Q: What is the target, and where does the binder sit?

A: It is a thioredoxin domain-containing protein from a Verrucomicrobiota bacterium. The site covers its Trp-Cys-Gly-Pro-Cys motif and nearby loops and helices.

Q: Here is the target sequence: MAKEKQTARKAMAELKSKPVELKFKALDGTEVDLAKLRGKVVLVDFWATWCGPCMAELPKVSAAYEKFHGKGFEIVGISLDEDEVALKRVLKTKKIAWPQHFDGRGWENEIAHRFGITALPTMWLVNKEGMLVEVNPEGDLAEKIGKLLK

And here is the starting 66-residue minibinder: GENEEGETEQERYIRERLEYYARRYANDRAIRDWYKREEGPDSPYVIAMAQRMRKIERKMRRLRAQ

The two are predicted to dock like this:
């Protein structure tokens, strides 16, 4: 327990020490590359349709997207779903407009595995310089995004 | 060689993989429990999450057998 917690803090500190490197082709064909999103605030959302707590957070995330997307805020989803049809249905019915990484591998999702993601939801708030500044932002998400956009 | 805890490279690999799967299991359990509270014990999502947890248990058993 203590050694694992210390190791996790070291891995997080290292992740925050340099720009987040994330590049993929989204389900809708969009090319996503965080290096090309400098100057924008990015929320990287690790989630799945089977994750009830993730779905419960969605209204807040969608509201932030609507408020700030036109002001330089982007969201990038990393889906840990295995069922593409289920994922596409949720994207349509919940009007999720931002690009999604999907490889059908669930917890073995290439990106989630590479970054050691072991809990959902996990959300990364990335500033205009590409630096991870907060994991699972608590409190007023809109206020935090607004501050980072300034 | 061995690390500070007297582990070989293979033993360290197995331990880290087991720790990873244990964290995944705990998260799936938390989600299952969330659905149980929100929708009751017979929710299809409670059943689905339990099935996912069993898959993780099988992976851990196979890893321990190495």
């Amino acid at each position: 327990m203590a050694k694992e917690k210390q190791t996790a803090r070291k891995a997080m500190a290292e992740l925050k020490s340099k720009p987040v490197e994330l590049k993929f082709k989204a389900l809708d064909g969009t090319e996503v590359d965080l290096a090309k999103l400098r100057g924008k605030v990015v929320l990287v959302d690790f989630w799945a349709t089977w994750c009830g707590p993730c779905m419960a957070e969605l209204p807040k995330v969608s509201a932030a997207y609507e408020k700030f997307h036109g002001k330089g805020f982007e969201i990038v989803g990393i889906s840990l779903d295995e069922d593409e049809v289920a994922l596409k249905r949720v994207l349509k019915t919940k009007k999720i407009a931002w690009p999604q990484h999907f490889d059908g591998r669930g917890w073995e999702n290439e990106i989630a595995h590479r970054f050691g993601i072991t809990a959902l939801p996990t959300m990364w708030l990335v500033n205009k310089e590409g630096m991870l500044v907060e994991v699972n932002p608590e409190g007023d998400l809109a206020e935090k995004i607004g501050k980072l956009l300034k | 060689g061995e690390n500070e805890e007297g582990e070989t490279e293979q033993e360290r690999y197995i331990r880290e993989r087991l720790e990873y799967y244990a964290r995944r299991y705990a998260n799936d359990r938390a989600i299952r429990d969330w659905y149980k509270r929100e929708e009751g014990p017979d929710s299809p999502y409670v059943i689905a999450m339990a099935q996912r947890m069993r898959k993780i248990e099988r992976k851990m058993r196979r890893l321990r057998a190495q």

How should I read the results?

A: All structures and binding effects here are inferred by computation, not observed.

Q: What does Y13K do in the binder's first helix?

A: Tyr13 has no steady target contact, and the mutation is predicted to be neutral. Lysine makes none either, and the start remains the running best.

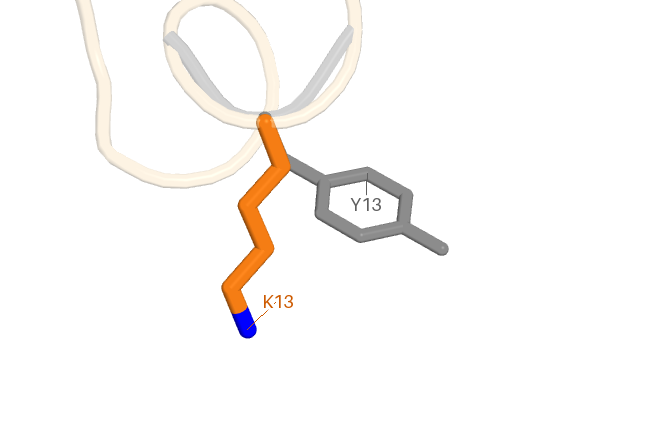
Y13K is shown with the old side chain gray and the new one orange; target residues, otherwise blue, are too distant to appear. Throughout, dashed lines are the polar contacts of just the one model drawn; the description keeps to bonds found in a majority of the models.

Q: What about E5W with Y35L?

A: Binder loop residue Glu5 forms a salt bridge with target Lys3, while Tyr35 lies against target Trp50 and Gly52 and hydrogen-bonds to their backbone. The mutant scores far below the start. It cannot be placed reliably. Leucine's lack of a hydroxyl is a plausible cause, though neither mutation is isolated.

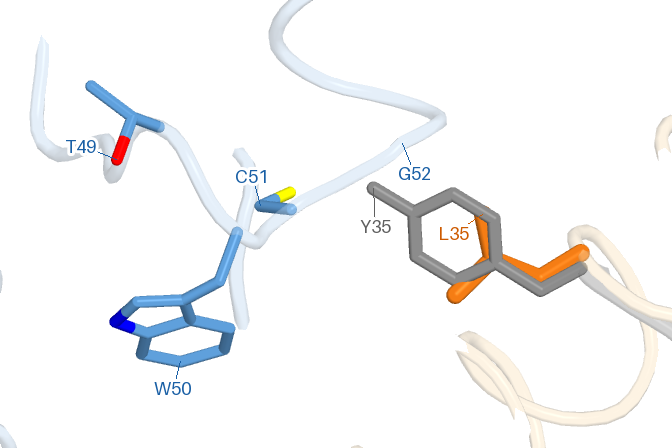
Y35L is shown with target Thr49, Trp50, Cys51 and Gly52.

Q: And E4D?

A: The binder's Glu4 sits in a loop without lasting target contacts. Predicted affinity holds steady, and aspartate is similarly unengaged.

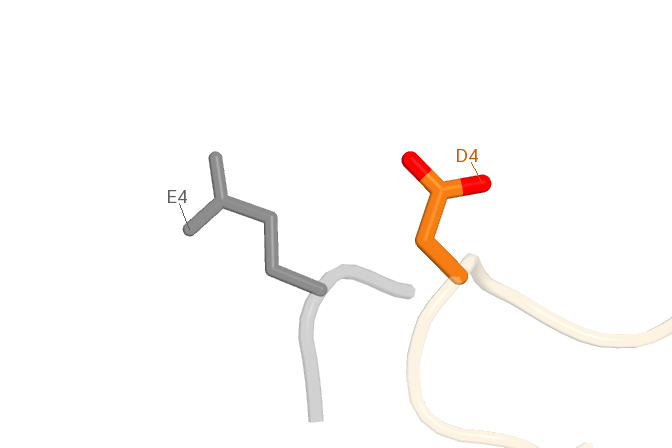
E4D is shown with the old binder laid onto the new pose and no target residue nearby.

Q: How does E5F fare with R23H?

A: Glu5 pairs with target Lys3, and Arg23, in the first helix, rests on target Thr118. The combination is predicted to be neutral and is not kept. Both new residues retain those neighbours, and His23 adds a hydrogen bond to target Glu4, with no evident net gain.

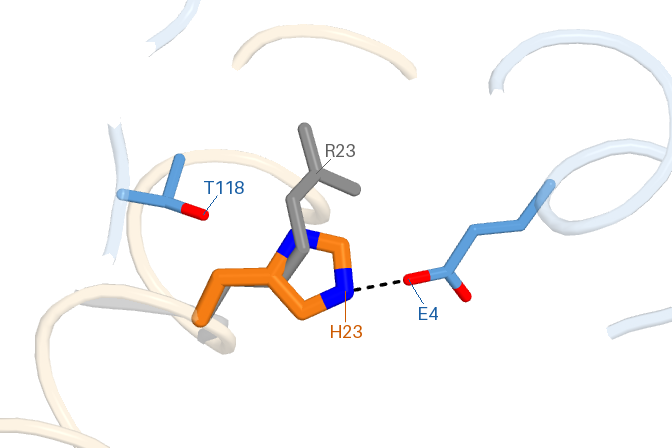
R23H appears beside target Glu4 and Thr118.

Q: What happens with M49Y in the second helix?

A: Met49 packs against target Trp50. Predicted affinity falls, and the mutant's placement is uncertain. A rigid aromatic ring may be too bulky here.

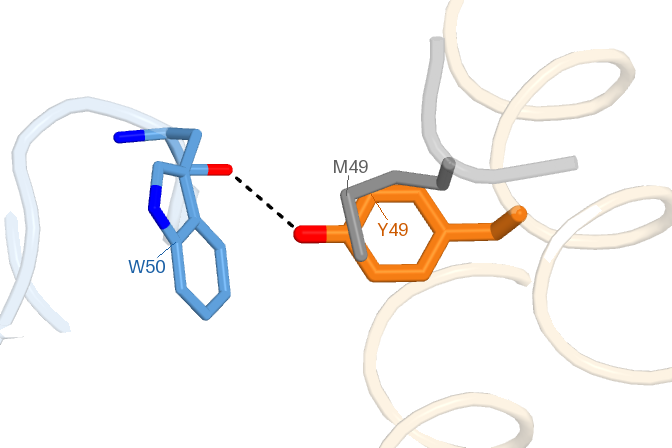
M49Y is shown beside target Trp50.

Q: And N27D with R52A?

A: Asn27, in the first helix, touches target Trp107 and Ala119 and hydrogen-bonds to the Leu120 backbone. Binder Arg52, in the second, leans on target Trp50. The mutant underperforms badly in silico, with no dependable pose. Burying a charge or uncovering the tryptophan could each contribute.

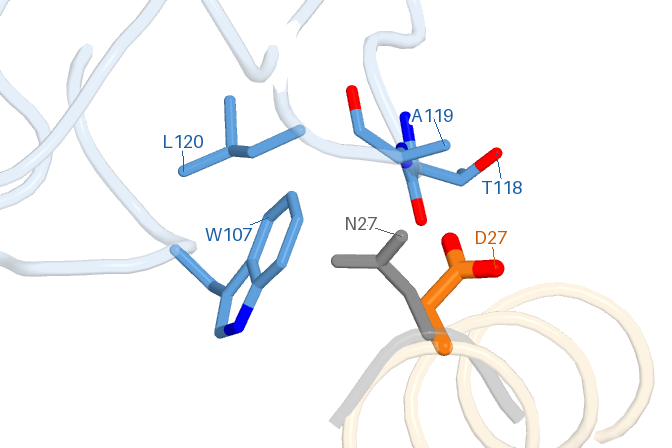
N27D is laid onto the earlier pose, with target Trp107, Thr118, Ala119 and Leu120.

Q: What does the charge reversal E5K do?

A: It replaces the partner of target Lys3 and is predicted to be harmless. The new lysine has no stable contact, suggesting that the salt bridge contributes little.

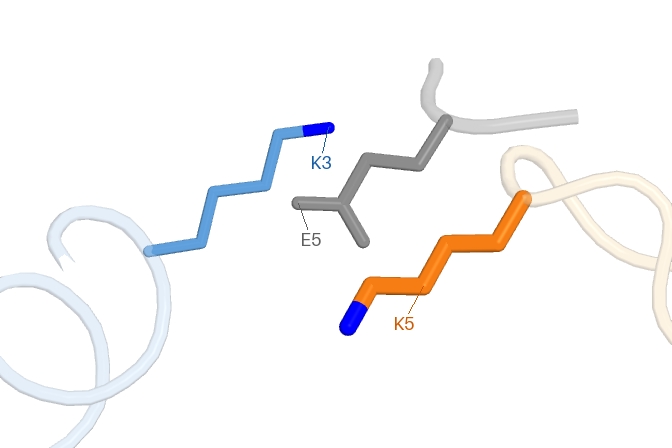
E5K is shown with target Lys3.

Q: And E5P?

A: Glu5's pairing with target Lys3 is again at stake. The mutant scores level with the start. Proline makes no lasting contact, so this loop position seems permissive.

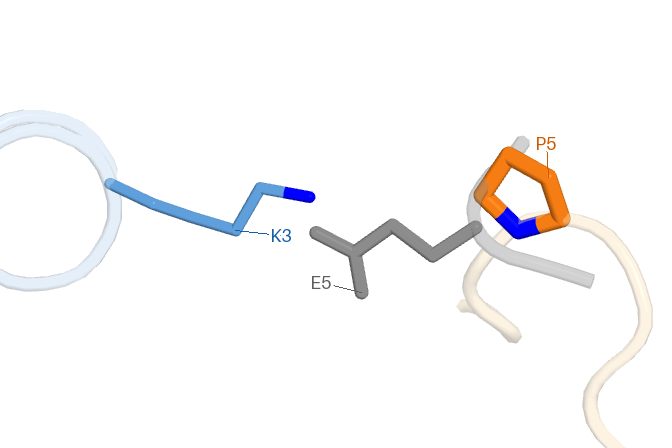
E5P appears with target Lys3.

Q: What about D28L and W34Q, both in the first helix?

A: Asp28 hydrogen-bonds to target Trp107, and Trp34 covers target Gly52 and Pro53. Predicted affinity falls sharply, and no reliable binding mode emerges. Leucine cannot make that hydrogen bond and glutamine lacks the broad ring, so either could be responsible.

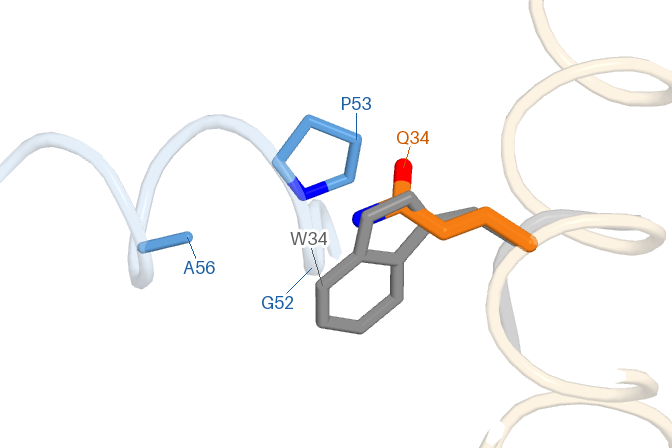
W34Q is laid onto the earlier pose, with target Gly52, Pro53 and Ala56.

Q: How does M49Q fare?

A: Met49 lies against target Trp50. The mutation is predicted to be beneficial, giving a new running best. Gln49 only grazes Trp50, while binder Tyr20 and Asp28 lose hydrogen bonds to target Trp107, and Arg24 loses its salt bridge to target Glu108. These contacts do not explain the gain.

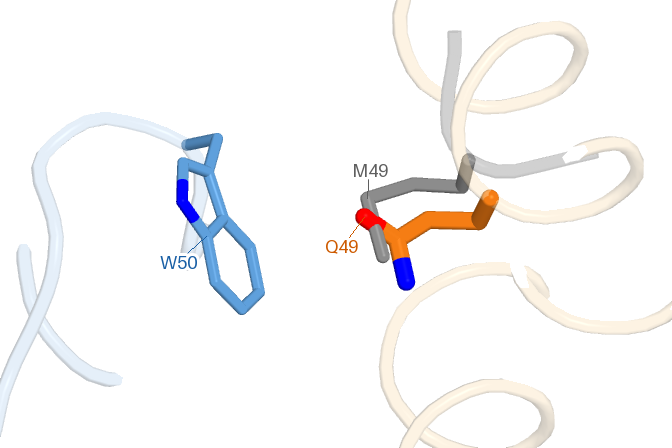
M49Q is shown beside target Trp50.

Q: On that background, what does I31V do?

A: Ile31, in the first helix, nestles against target Cys51 and Pro53. The mutant scores far below the running best and has no trustworthy pose. Valine is just one carbon smaller, which suggests that this spot needs precise filling.

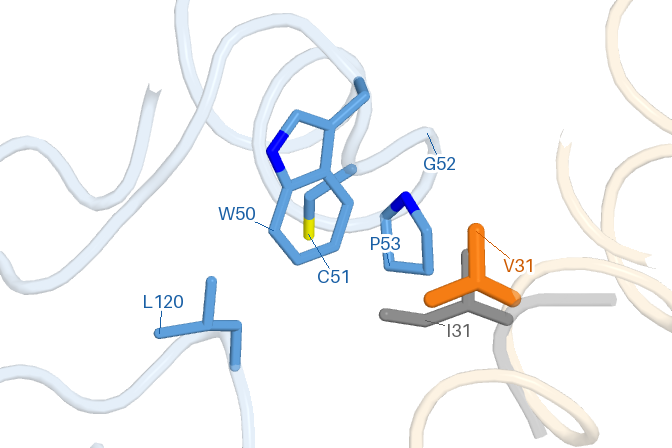
I31V is shown among target Trp50, Cys51, Gly52, Pro53 and Leu120.

Q: And R17S?

A: Arg17, also in the first helix, only brushes target His113. The mutation is predicted to be neutral and is set aside. Serine loses that contact, which probably offers little here.

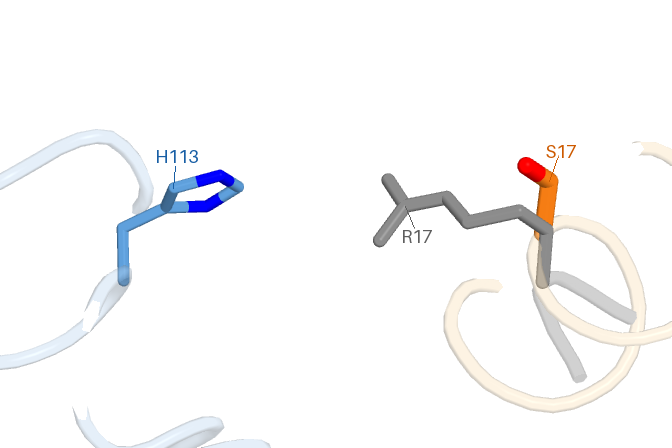
R17S appears with target His113.

Q: What about R23L with R24M?

A: Both first-helix arginines touch target Thr118, and Arg24 also meets target Trp107. The mutant outperforms the running best in silico and replaces it. Leu23 rests on Thr118 and Met24 on Trp107. Elsewhere, binder Arg17 gains a salt bridge and Tyr21 a hydrogen bond to target Glu108, Asp28 regains its bond to Trp107, and Glu5 loses its packing against target Lys3. Nonpolar side chains may suit this patch better, but neither mutation can be credited alone.

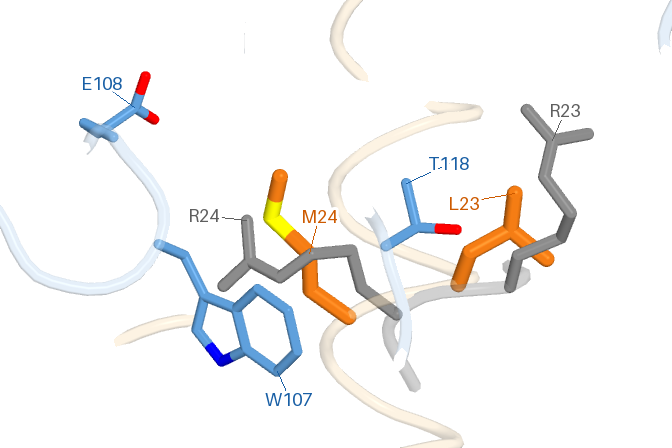
R23L and R24M are shown with target Trp107, Glu108 and Thr118.

Q: What does R52L do?

A: Binder Arg52 lies against target Trp50. The mutation is predicted to be harmful and is dropped. Leucine still touches the ring, so arginine's reach or its positive charge, which aromatic faces attract, may matter.

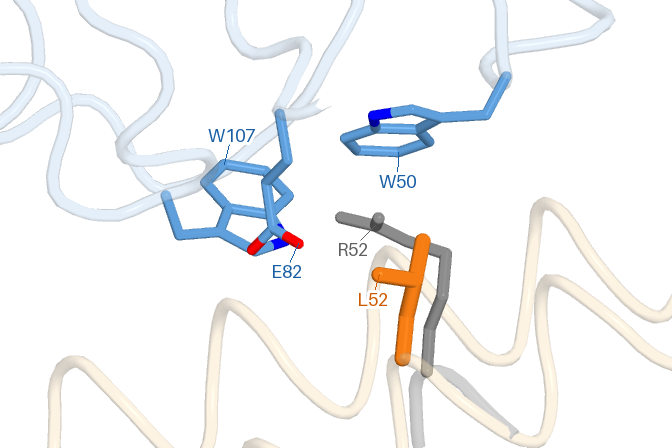
R52L is shown with target Trp50, Glu82 and Trp107.

Q: And E5Q?

A: Glu5 still has its salt bridge to target Lys3. Predicted affinity is essentially unchanged. Glutamine hardly reaches the lysine, again implying that the pairing is dispensable.

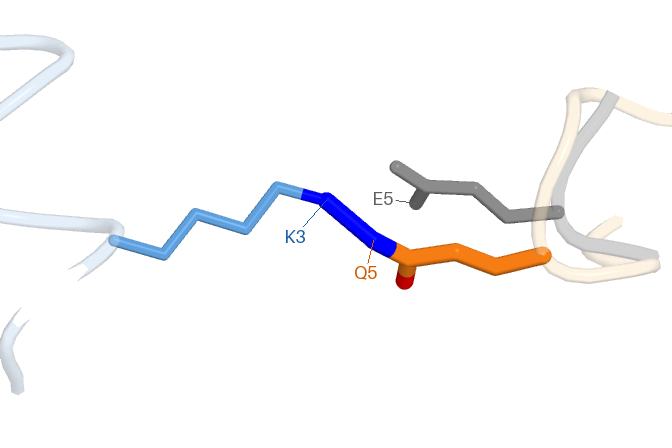
E5Q appears beside target Lys3.

Q: How about K59S in the second helix?

A: Lys59 makes only glancing contact with target Glu108. The mutant scores alongside the running best, so lysine stays. Serine has no steady partner, but there seems little to lose.

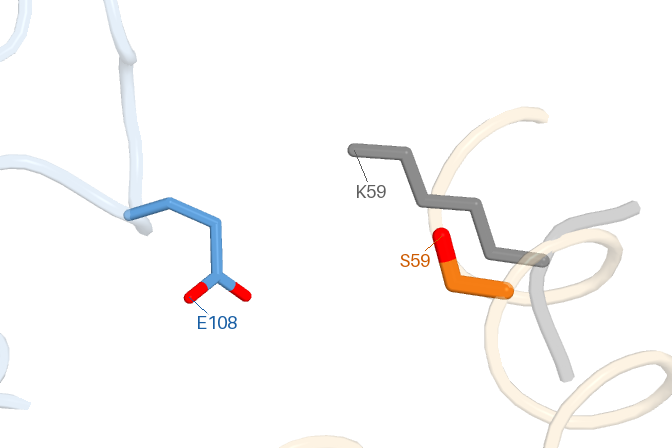
K59S is shown with target Glu108.

Q: What happens with D28T?

A: Asp28 hydrogen-bonds to target Trp107. Predicted affinity rises, and this becomes the running best. Threonine keeps the bond, binder Arg52 now also meets Trp107, and Lys59 forms a salt bridge with target Glu108. Binder Glu19 no longer holds its charge close to target Glu4. An uncharged partner may be easier to bury beside the tryptophan, though the other shifts could contribute.

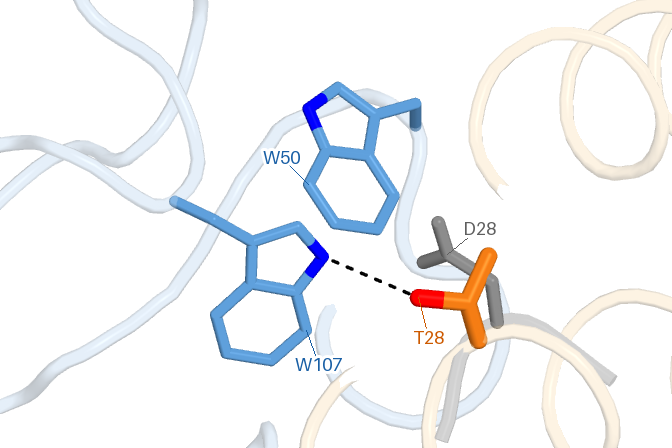
D28T is shown with target Trp50 and Trp107.

Q: And I31M?

A: Ile31 now touches target Trp50, Cys51 and Pro53. The mutation is predicted to be strongly deleterious. Methionine trades Pro53 for target Leu120, and binder Arg52 loses contact with target Trp107. Together with the valine result, this suggests that both isoleucine's size and its branched shape matter.

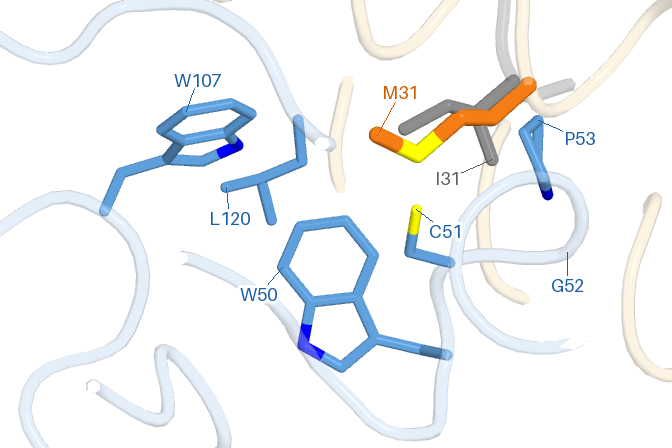
I31M is shown among target Trp50, Cys51, Gly52, Pro53, Trp107 and Leu120.

Q: What does Y13K do on this background?

A: Tyr13 still lacks a steady target partner, and the mutation is again predicted to be neutral. Lysine finds no partner either. Binder Arg17 loses its links to target Glu108 and His113, so these are probably minor.

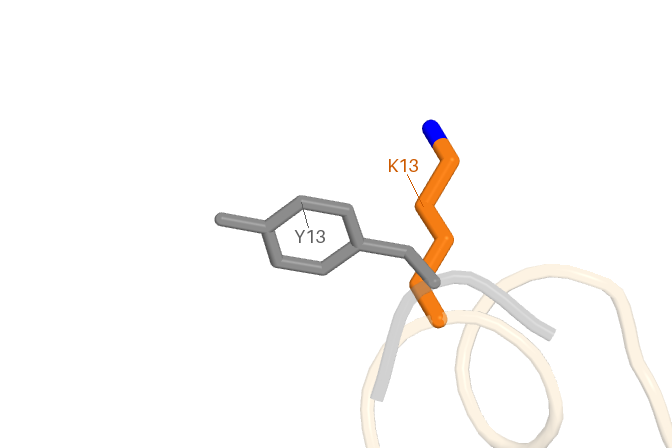
Y13K is shown with no target residue close enough to draw.

Q: Which design is best overall?

A: The one carrying R23L, R24M, D28T and M49Q, which scores far above the start and has a confidently predicted interface.

Its sequence is: GENEEGETEQERYIRERLEYYALMYANTRAIRDWYKREEGPDSPYVIAQAQRMRKIERKMRRLRAQ

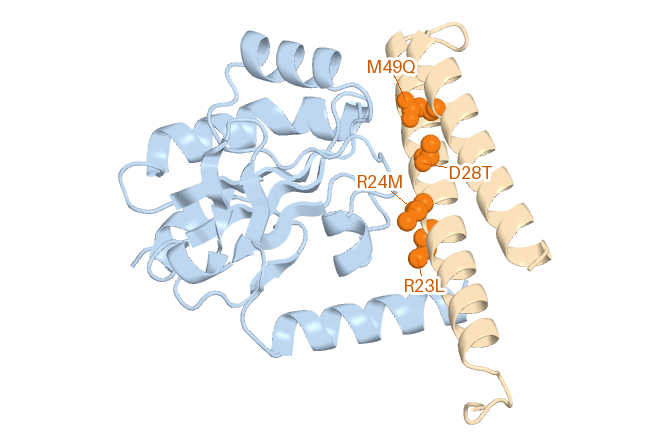
The final complex is shown with the target pale blue, the binder pale orange and the mutated side chains as orange spheres.

Q: What does this target want from a binder?

A: The predictions favor a helix fitted closely to the target's Trp50 to Pro53 stretch and Trp107. Binder Ile31 has the clearest support. Tyr35 and Asn27 supply hydrogen bonds to the target backbone, and Trp34 a ring over target Pro53, although their evidence comes only from paired mutations. Near target Trp107 and Thr118, the predictions favor a small, uncharged hydrogen-bonding residue at binder position 28 and the nonpolar pair Leu23 and Met24. Beside target Trp50, they prefer arginine at binder position 52 and glutamine at 49.

They argue against valine or methionine at binder position 31, tyrosine at 49 and leucine at 52. Binder positions 4, 5 and 13 tolerate the changes tried singly, so peripheral charges appear to matter less than the fit around the two target tryptophans.